The target was a QsdR TetR regulatory C-terminal domain-containing protein from Aquisalimonas.

Target sequence: MTTETRQPGVGADGPETSAGQRYAAILRQARSMFLAQERLDIGEIAGRLGLSRITIYRHMGNREHLVSEVLWSLSRDTLERARADARAADEPGFIGVYRRYNQYLGESAAFLQFLREESAFALRLLTRPDGAVRVRLMAALQELLEEDAHQNGRQLHLDTQTLAYVIVCIGESYLYPLIAMHNEPDLDRATEVVDLLLRP

Starting nanobody, numbered sequentially along the chain: QVQLVESGGGLVQPGGSLRLSCAASGFTFKDYVMTWVRQAPGKGPEWIAVISGKRALIRTDSTKGRFTISRDNAKNTLYLQMTSLKPEDTALYYCAKIDDFAGLGGERGPGTQVTVSS

The two are predicted to dock like this:
């Protein structure tokens, strides 16, 4: 995926413009803080980059949008790693990628701490029907399903848009116990259910 | 190509100290979260410490107060200062770059052996 053009507030500027370079620096700093299990604080990010809080708001909007961009950026990179790892294991189909993606999320200390420490915010951010992370994840999974069907001859029982939606819903169902009941997520079970769903 | 090379391990008596180093190349070191992990024989990997920019977090209670993670971004080097070493600290110690949710599934070094015994 190229990043040459992006909408304002969602990283629409490419990395070769001054605004795009500023956005990338802010996102990189925020990603680093999130992965180190720090709460993302606009003032702290501004301080570390030598920027004003107003400048952060101009590029990122509010904290909700900042966190959404961080989560999506990390999820996208994690999915790409899952794709590479599945290919290296000679399991390049959708389920091989999805299993690894779920394993990586379920074992991520940073992700799990975010879900525990900011439970209500995380639930709203990740499961809202029009949420940027959710919409982008569905689109990425739909792309993977289409690729799998085309390249590996997989016959699907439903259209890829419907399958991606259902797969996202299944994953959410196995994350909610962590938020509501302080239980471990069961993303291995989510993978098993999705595997059954995709069998011919 | 990302490369991480650990050094500074060795044999040390209980109560001793070691300073591990991790030399990094092939990426913009200052922009990434770095971590130290150890793996004792017959055990799974144990995340010891993580550092982003200037913020450090020691993740295990058994090493809290004894181990310190730091970095020198000008030299592209990560450090683990270990003091008051105990036999249970015996393990292979390696550094890793964290840039997605996979954590330890990312780039790591081959490790440096630390052995604490009389």
């Amino acid at each position: 995926m190229t990043t040459e053009t992006r909408q304002p507030g969602v990283g629409a500027d490419g990395p070769e413009t001054s605004a795009g370079q500023r956005y990338a620096a802010i996102l990189r700093q925020a990603r680093s803080m999130f992965l180190a299990q720090e709460r993302l604080d606009i003032g702290e990010i501004a301080g570390r980059l030598g920027l004003s809080r107003i400048t952060i708001y101009r590029h990122m909007g509010n904290r909700e949008h900042l966190v959404s961009e961080v989560l999506w950026s990390l999820s996208r990179d994690t999915l790409e790693r899952a794709r590479a790892d599945a290919r290296a294991a000679d399991e390049p189909g959708f389920i091989g990628v999805y299993r690894r993606y779920n394993q990586y999320l379920g074992e991520s200390a940073a992700f799990l701490q975010f879900l525990r420490e900011e439970s209500a915010f995380a639930l709203r951010l990740l499961t809202r029907p029009d949420g940027a992370v959710r919409v982008r994840l569905m689109a990425a999974l739909q792309e993977l399903l289409e690729e799998d069907a085309h390249q590996n001859g997989r016959q699907l029982h439903l259209d890829t848009q419907t399958l991606a939606y259902v797969i996202v819903c299944i994953g959410e169902s196995y994350l909610y116990p962590l938020i509501a009941m302080h239980n471990e997520p069961d993303l291995d079970r989510a993978t098993e259910v999705v595997d059954l769903l995709l069998r011919p | 190509q990302v490369q991480l090379v650990e050094s500074g391990g060795g044999l040390v008596q209980p109560g001793g100290s070691l300073r591990l180093s991790c030399a990094a190349s092939g990426f913009t070191f200052k922009d990434y979260v770095m971590t130290w992990v150890r793996q004792a024989p017959g055990k799974g990997p144990e995340w010891i410490a993580v550092i982003s920019g200037k913020r450090a977090l020691i993740r295990t209670d058994s090493t809290k107060g004894r181990f310190t993670i730091s970095r020198d971004n000008a030299k592209n080097t990560l450090y683990l200062q270990m003091t008051s070493l105990k036999p249970e600290d015996t393990a292979l110690y390696y550094c890793a770059k964290i840039d997605d949710f996979a954590g330890l599934g990312g780039e790591r070094g081959p490790g440096t052996q630390v052995t604490v015994s009389s």

All structures and binding effects described here were computed, not measured.

The first step, G105H in the binder's CDR3, gave a much higher predicted affinity than the starting design. The glycine had offered only a backbone hydrogen bond to target R81. The histidine lay against target Y104 and hydrogen-bonded to target E107, so the gain probably came from a ring that could pack and make a polar contact at once. This variant became the template, the best design so far and the basis for further edits.

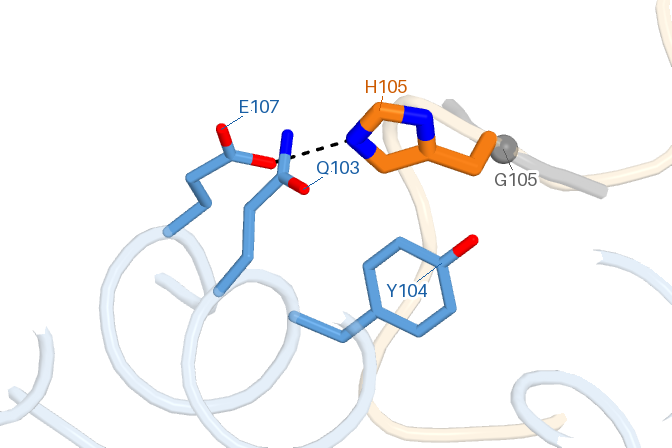
G105H near target Q103, Y104 and E107, with the old residue in gray, the new one in orange and the target's in blue. Only one of the repeated predictions is pictured each time, with dashes for its possible hydrogen bonds; a bond that most other predictions lack is treated as absent in the text.

With V33E in CDR1 and I98V in CDR3, predicted affinity was far lower than the template's. Binder V33 had rested against target S32, L35 and A36. The glutamate hydrogen-bonded to S32 but lost L35, while binder V98 still reached L35 as the isoleucine had. A charge on this largely nonpolar patch may have been costly, though the two edits were not separated.

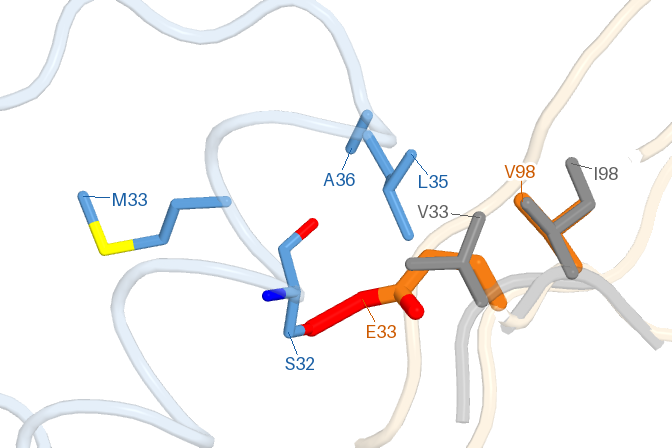
V33E and I98V with target S32, M33, L35 and A36.

G106W in CDR3 lowered predicted affinity. The glycine had only grazed target R81, and the tryptophan found no stable partner. Elsewhere, binder D100 lost contact with target T78, and binder R55 came near the like-charged target R48. The bulky ring seemed to disturb the interface without adding to it.

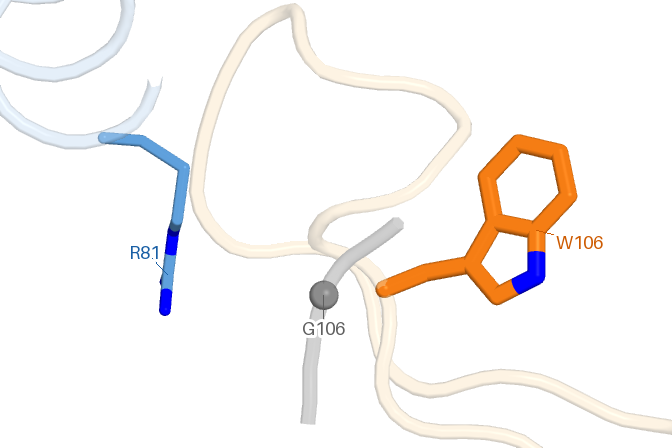
G106W beside target R81.

The next step paired A102Y with G106Y, both in CDR3, and predicted affinity fell sharply. In the template, binder A102 had sat against target Y104, with binder G106 at the edge of target R81. The variant could not be placed reliably on the target, so it had no contacts to interpret. Crowding by one or both rings was a possible cause.

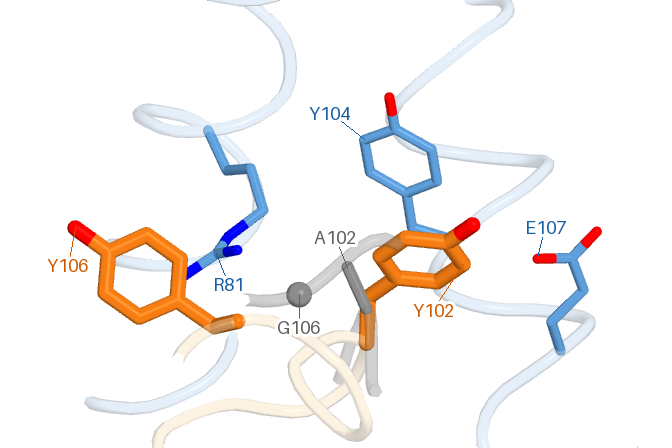
A102Y and G106Y with target R81, Y104 and E107.

Predicted affinity was lower when L104R and H105F were made together in CDR3. Binder L104 had only skimmed target E107, whereas the arginine formed a salt bridge with it. The phenylalanine touched target Q103, Y104 and E107 but could not supply the histidine's hydrogen bond. That loss may have outweighed the new contacts, although neither edit was tried alone.

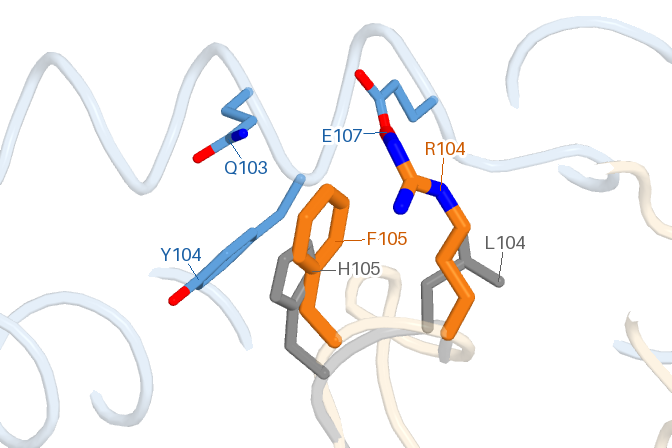
L104R and H105F with target Q103, Y104 and E107.

H105I left predicted affinity far below the template's. The isoleucine still met target Y104 and made a backbone hydrogen bond to target R81, and binder R55 gained a salt bridge with target E38. The hydrogen bond to target E107 was gone, however, suggesting that a branched hydrocarbon was a poor substitute for a flat, polar ring.

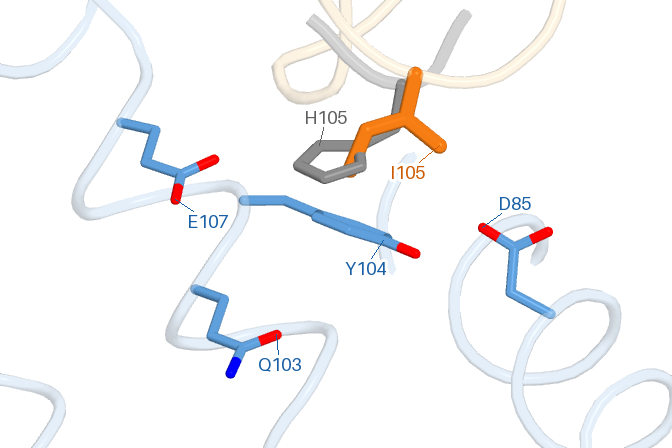
H105I among target D85, Q103, Y104 and E107.

Combining G53D in CDR2 with G106A in CDR3 raised predicted affinity. Binder position 53 had no stable target contact before or after, and the alanine brushed target R81 as lightly as the glycine had. Binder K54 gained contact with target R48, while binder V33 lost target A36 and binder S52 lost its hydrogen bond to target E38. These shifts did not clearly explain the gain or assign it to either edit. Both edits were carried into the template.

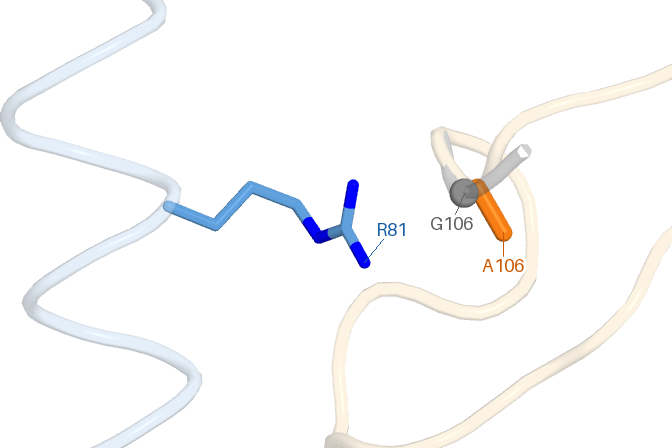
G106A next to target R81.

R55K in CDR2 left predicted affinity essentially unchanged. The lysine lay against target E38 just as the arginine had, so either long, positive side chain appeared to suit this acidic neighbor. The template kept its arginine.

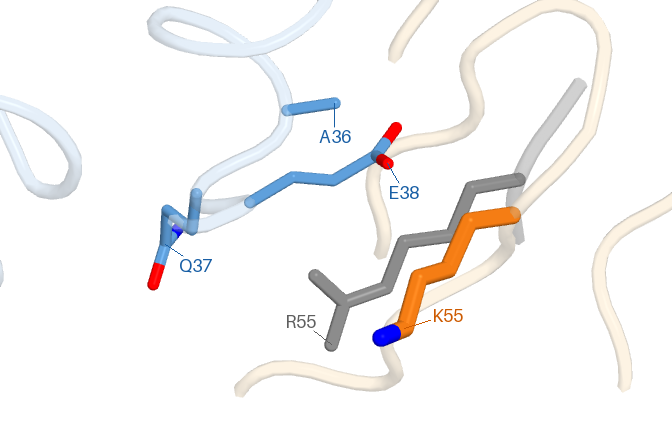
R55K with target A36, Q37 and E38.

Lower predicted affinity followed A106W. The tryptophan made fuller contact with target R81 than the alanine had, and binder V33 regained target A36, so the contacts alone did not account for the drop. Together with G106W, this step suggested that binder position 106 was better kept small.

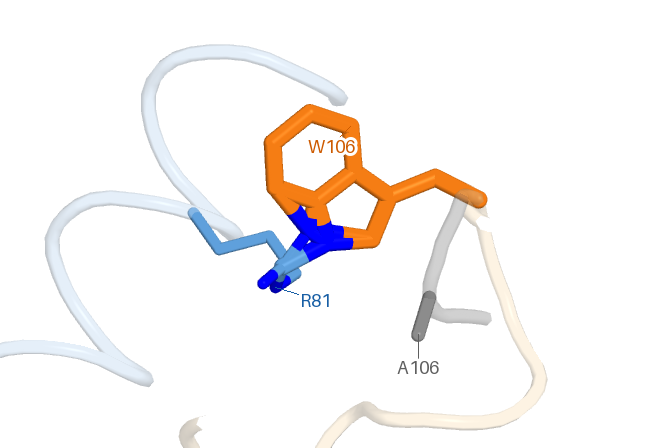
A106W beside target R81.

The step to H105S brought a large fall in predicted affinity. The serine only grazed target R81 and Y104, giving up both the histidine's close contact with Y104 and its hydrogen bond to target E107. Polarity alone seemed insufficient here, probably because serine was too short to span the two partners.

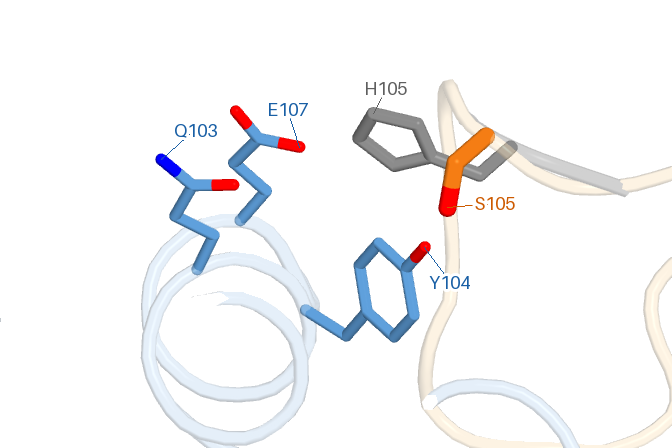
H105S with target Q103, Y104 and E107.

For A102I, predicted affinity was much lower. The isoleucine kept the alanine's contact with target Y104 and added one with target R81, so no lost contact explained the result. A branched side chain may have been too large for the space between them, where R81 also served as the salt-bridge partner of binder D100.

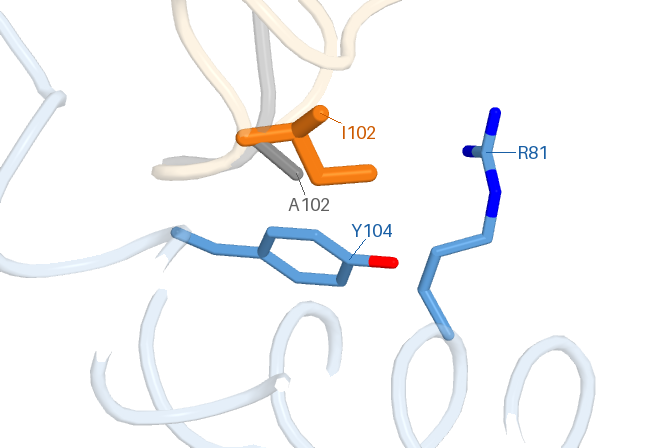
A102I with target R81 and Y104.

Making F101S and A102L together in CDR3 reduced predicted affinity. Binder F101 had nestled among target F34, L74, S75, T78, L105, S108 and F111, with a backbone hydrogen bond to T78. The serine held none of these, the leucine met target R81 instead of Y104, and the nanobody adopted a different pose. Emptying this largely hydrophobic pocket was a likely cause, but the larger residue at 102 could also have contributed.

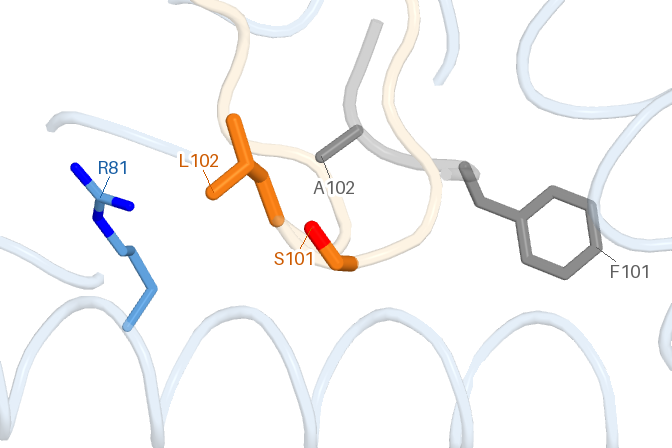
F101S and A102L near target R81, with the old binder superimposed on the new pose.

D100H, also in CDR3, gave a lower predicted affinity. The histidine stayed against target D77, T78 and R81 but lacked the aspartate's salt bridge to R81. A backbone hydrogen bond gained between binder H105 and target R81 did not make up the difference, which pointed to the negative charge as the useful feature.

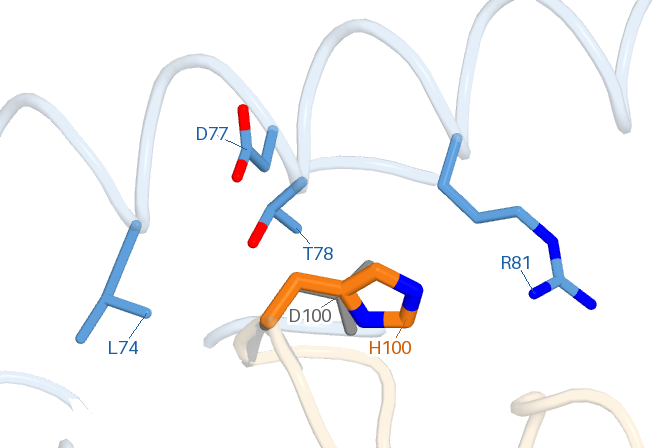
D100H among target L74, D77, T78 and R81.

Predicted affinity rose with V33A in CDR1. The alanine gave up the valine's contact with target L35 but stayed against target S32 and added a backbone hydrogen bond to it. Salt bridges formed from binder D31 to target R28 and from binder D53 to target R48, and binder S52 recovered its hydrogen bond to target E38. The smaller side chain may have let CDR1 and CDR2 settle closer to the target. V33A joined the template.

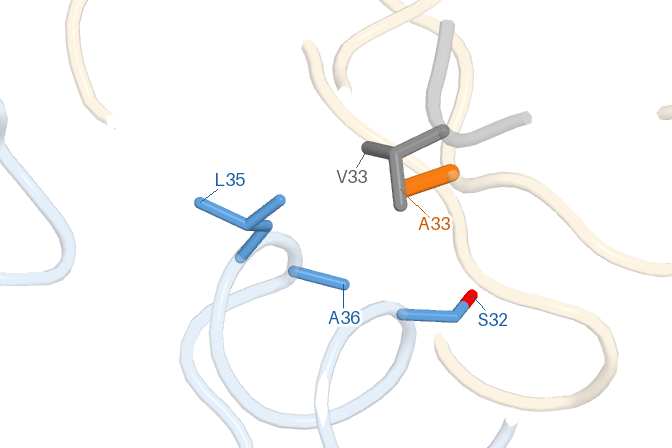
V33A with target S32, L35 and A36.

The charge reversal K54D in CDR2 made no appreciable difference to predicted affinity. The lysine had leaned on target R48, whereas the aspartate had no lasting target contact, and binder framework residue W47 gained a hydrogen bond to the backbone of target E107. Either the changes offset each other or position 54 mattered little. The lysine was retained.

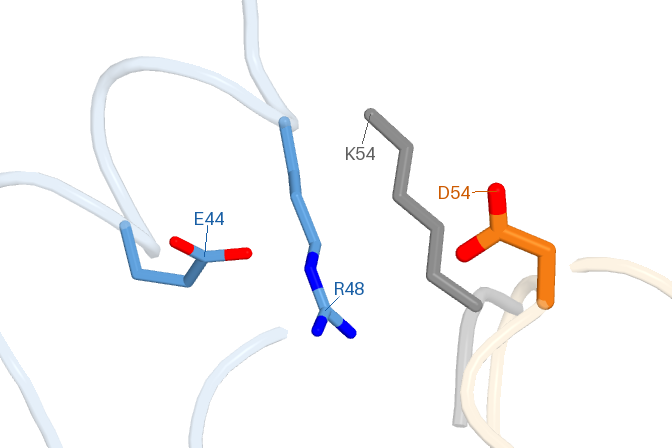
K54D near target E44 and R48.

After D100L, predicted affinity was lower than the template's. The leucine touched target D77 and R81 but lost T78 and the salt bridge to R81. Binder D99 also lost its salt bridge to target R31, and binder F101 its contact with target F34. New contacts from binder A33 to target L35 and from binder R59 to target Q37 did not compensate, nor did the parting of binder D99 from the like-charged target D77. As with D100H, the missing carboxylate was the likely cause.

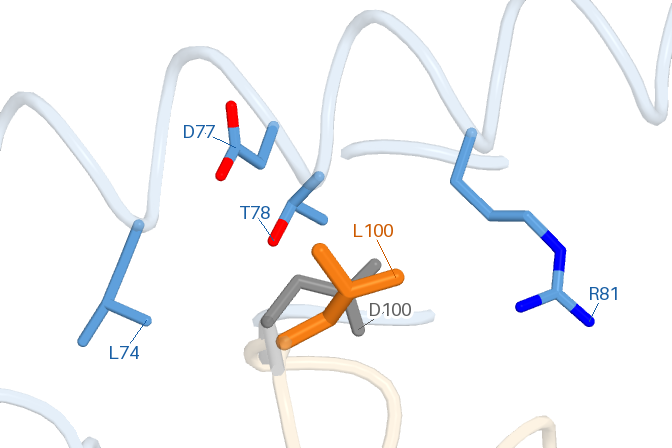
D100L among target L74, D77, T78 and R81.

D31Y in CDR1 together with S52R in CDR2 produced a far lower predicted affinity. The tyrosine stayed against target R28 without the aspartate's salt bridge. The arginine replaced the serine's hydrogen bond to target E38 with salt bridges to E38 and E44 and reached target S32, M33 and A36, but it also approached the positive target R48. Binder A33 lost its hold on target S32, and binder K54 left R48. The long arginine may have displaced its neighbors, though its effect could not be separated from that of D31Y. Neither edit was kept.

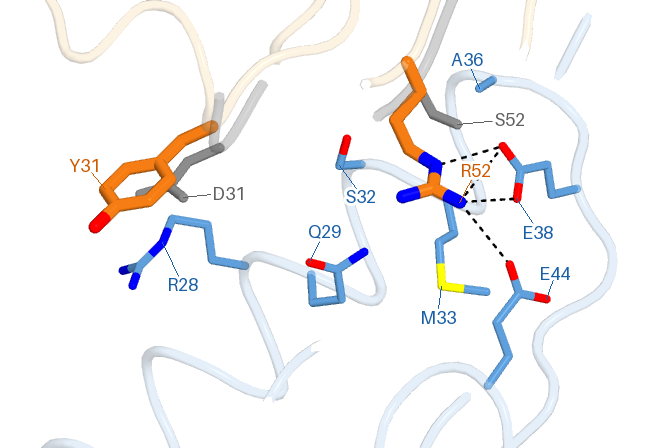
D31Y and S52R with target R28, Q29, S32, M33, A36, E38 and E44.

The best design overall carried V33A, G53D, G105H and G106A, and its predicted affinity was much higher than that of the starting nanobody, with a confidently modelled interface.

Final sequence: QVQLVESGGGLVQPGGSLRLSCAASGFTFKDYAMTWVRQAPGKGPEWIAVISDKRALIRTDSTKGRFTISRDNAKNTLYLQMTSLKPEDTALYYCAKIDDFAGLHAERGPGTQVTVSS

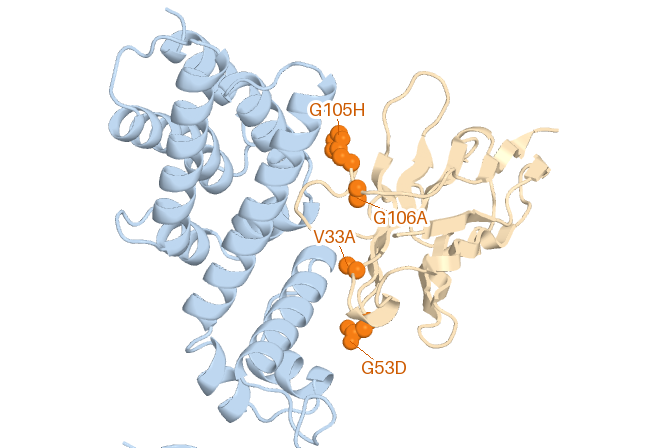
The final complex, with the target in pale blue, the binder in pale orange and the side chains that differ from the start as orange spheres.

The predictions favored a binder anchored through CDR3. Its F101 filled the target's hydrophobic pocket, an aspartate at 100 paired with target R81, and a histidine at 105 combined contact with target Y104 and a hydrogen bond to target E107. In CDR1 and CDR2, they favored a small alanine at 33 against target S32, accompanied by polar links from binder D31, S52 and D53 to target R28, E38 and R48, respectively. Binder positions 54 and 55 each tolerated the one edit tried.

The predictions disfavored replacing binder H105, removing the charge at 100, and putting anything bulky at 102 or 106, where alanine served well. Glutamate at 33, serine at 101, tyrosine at 31 and arginine at 52 also looked best avoided, although each was seen only alongside another edit. On this target, larger side chains often added contacts yet lowered predicted affinity.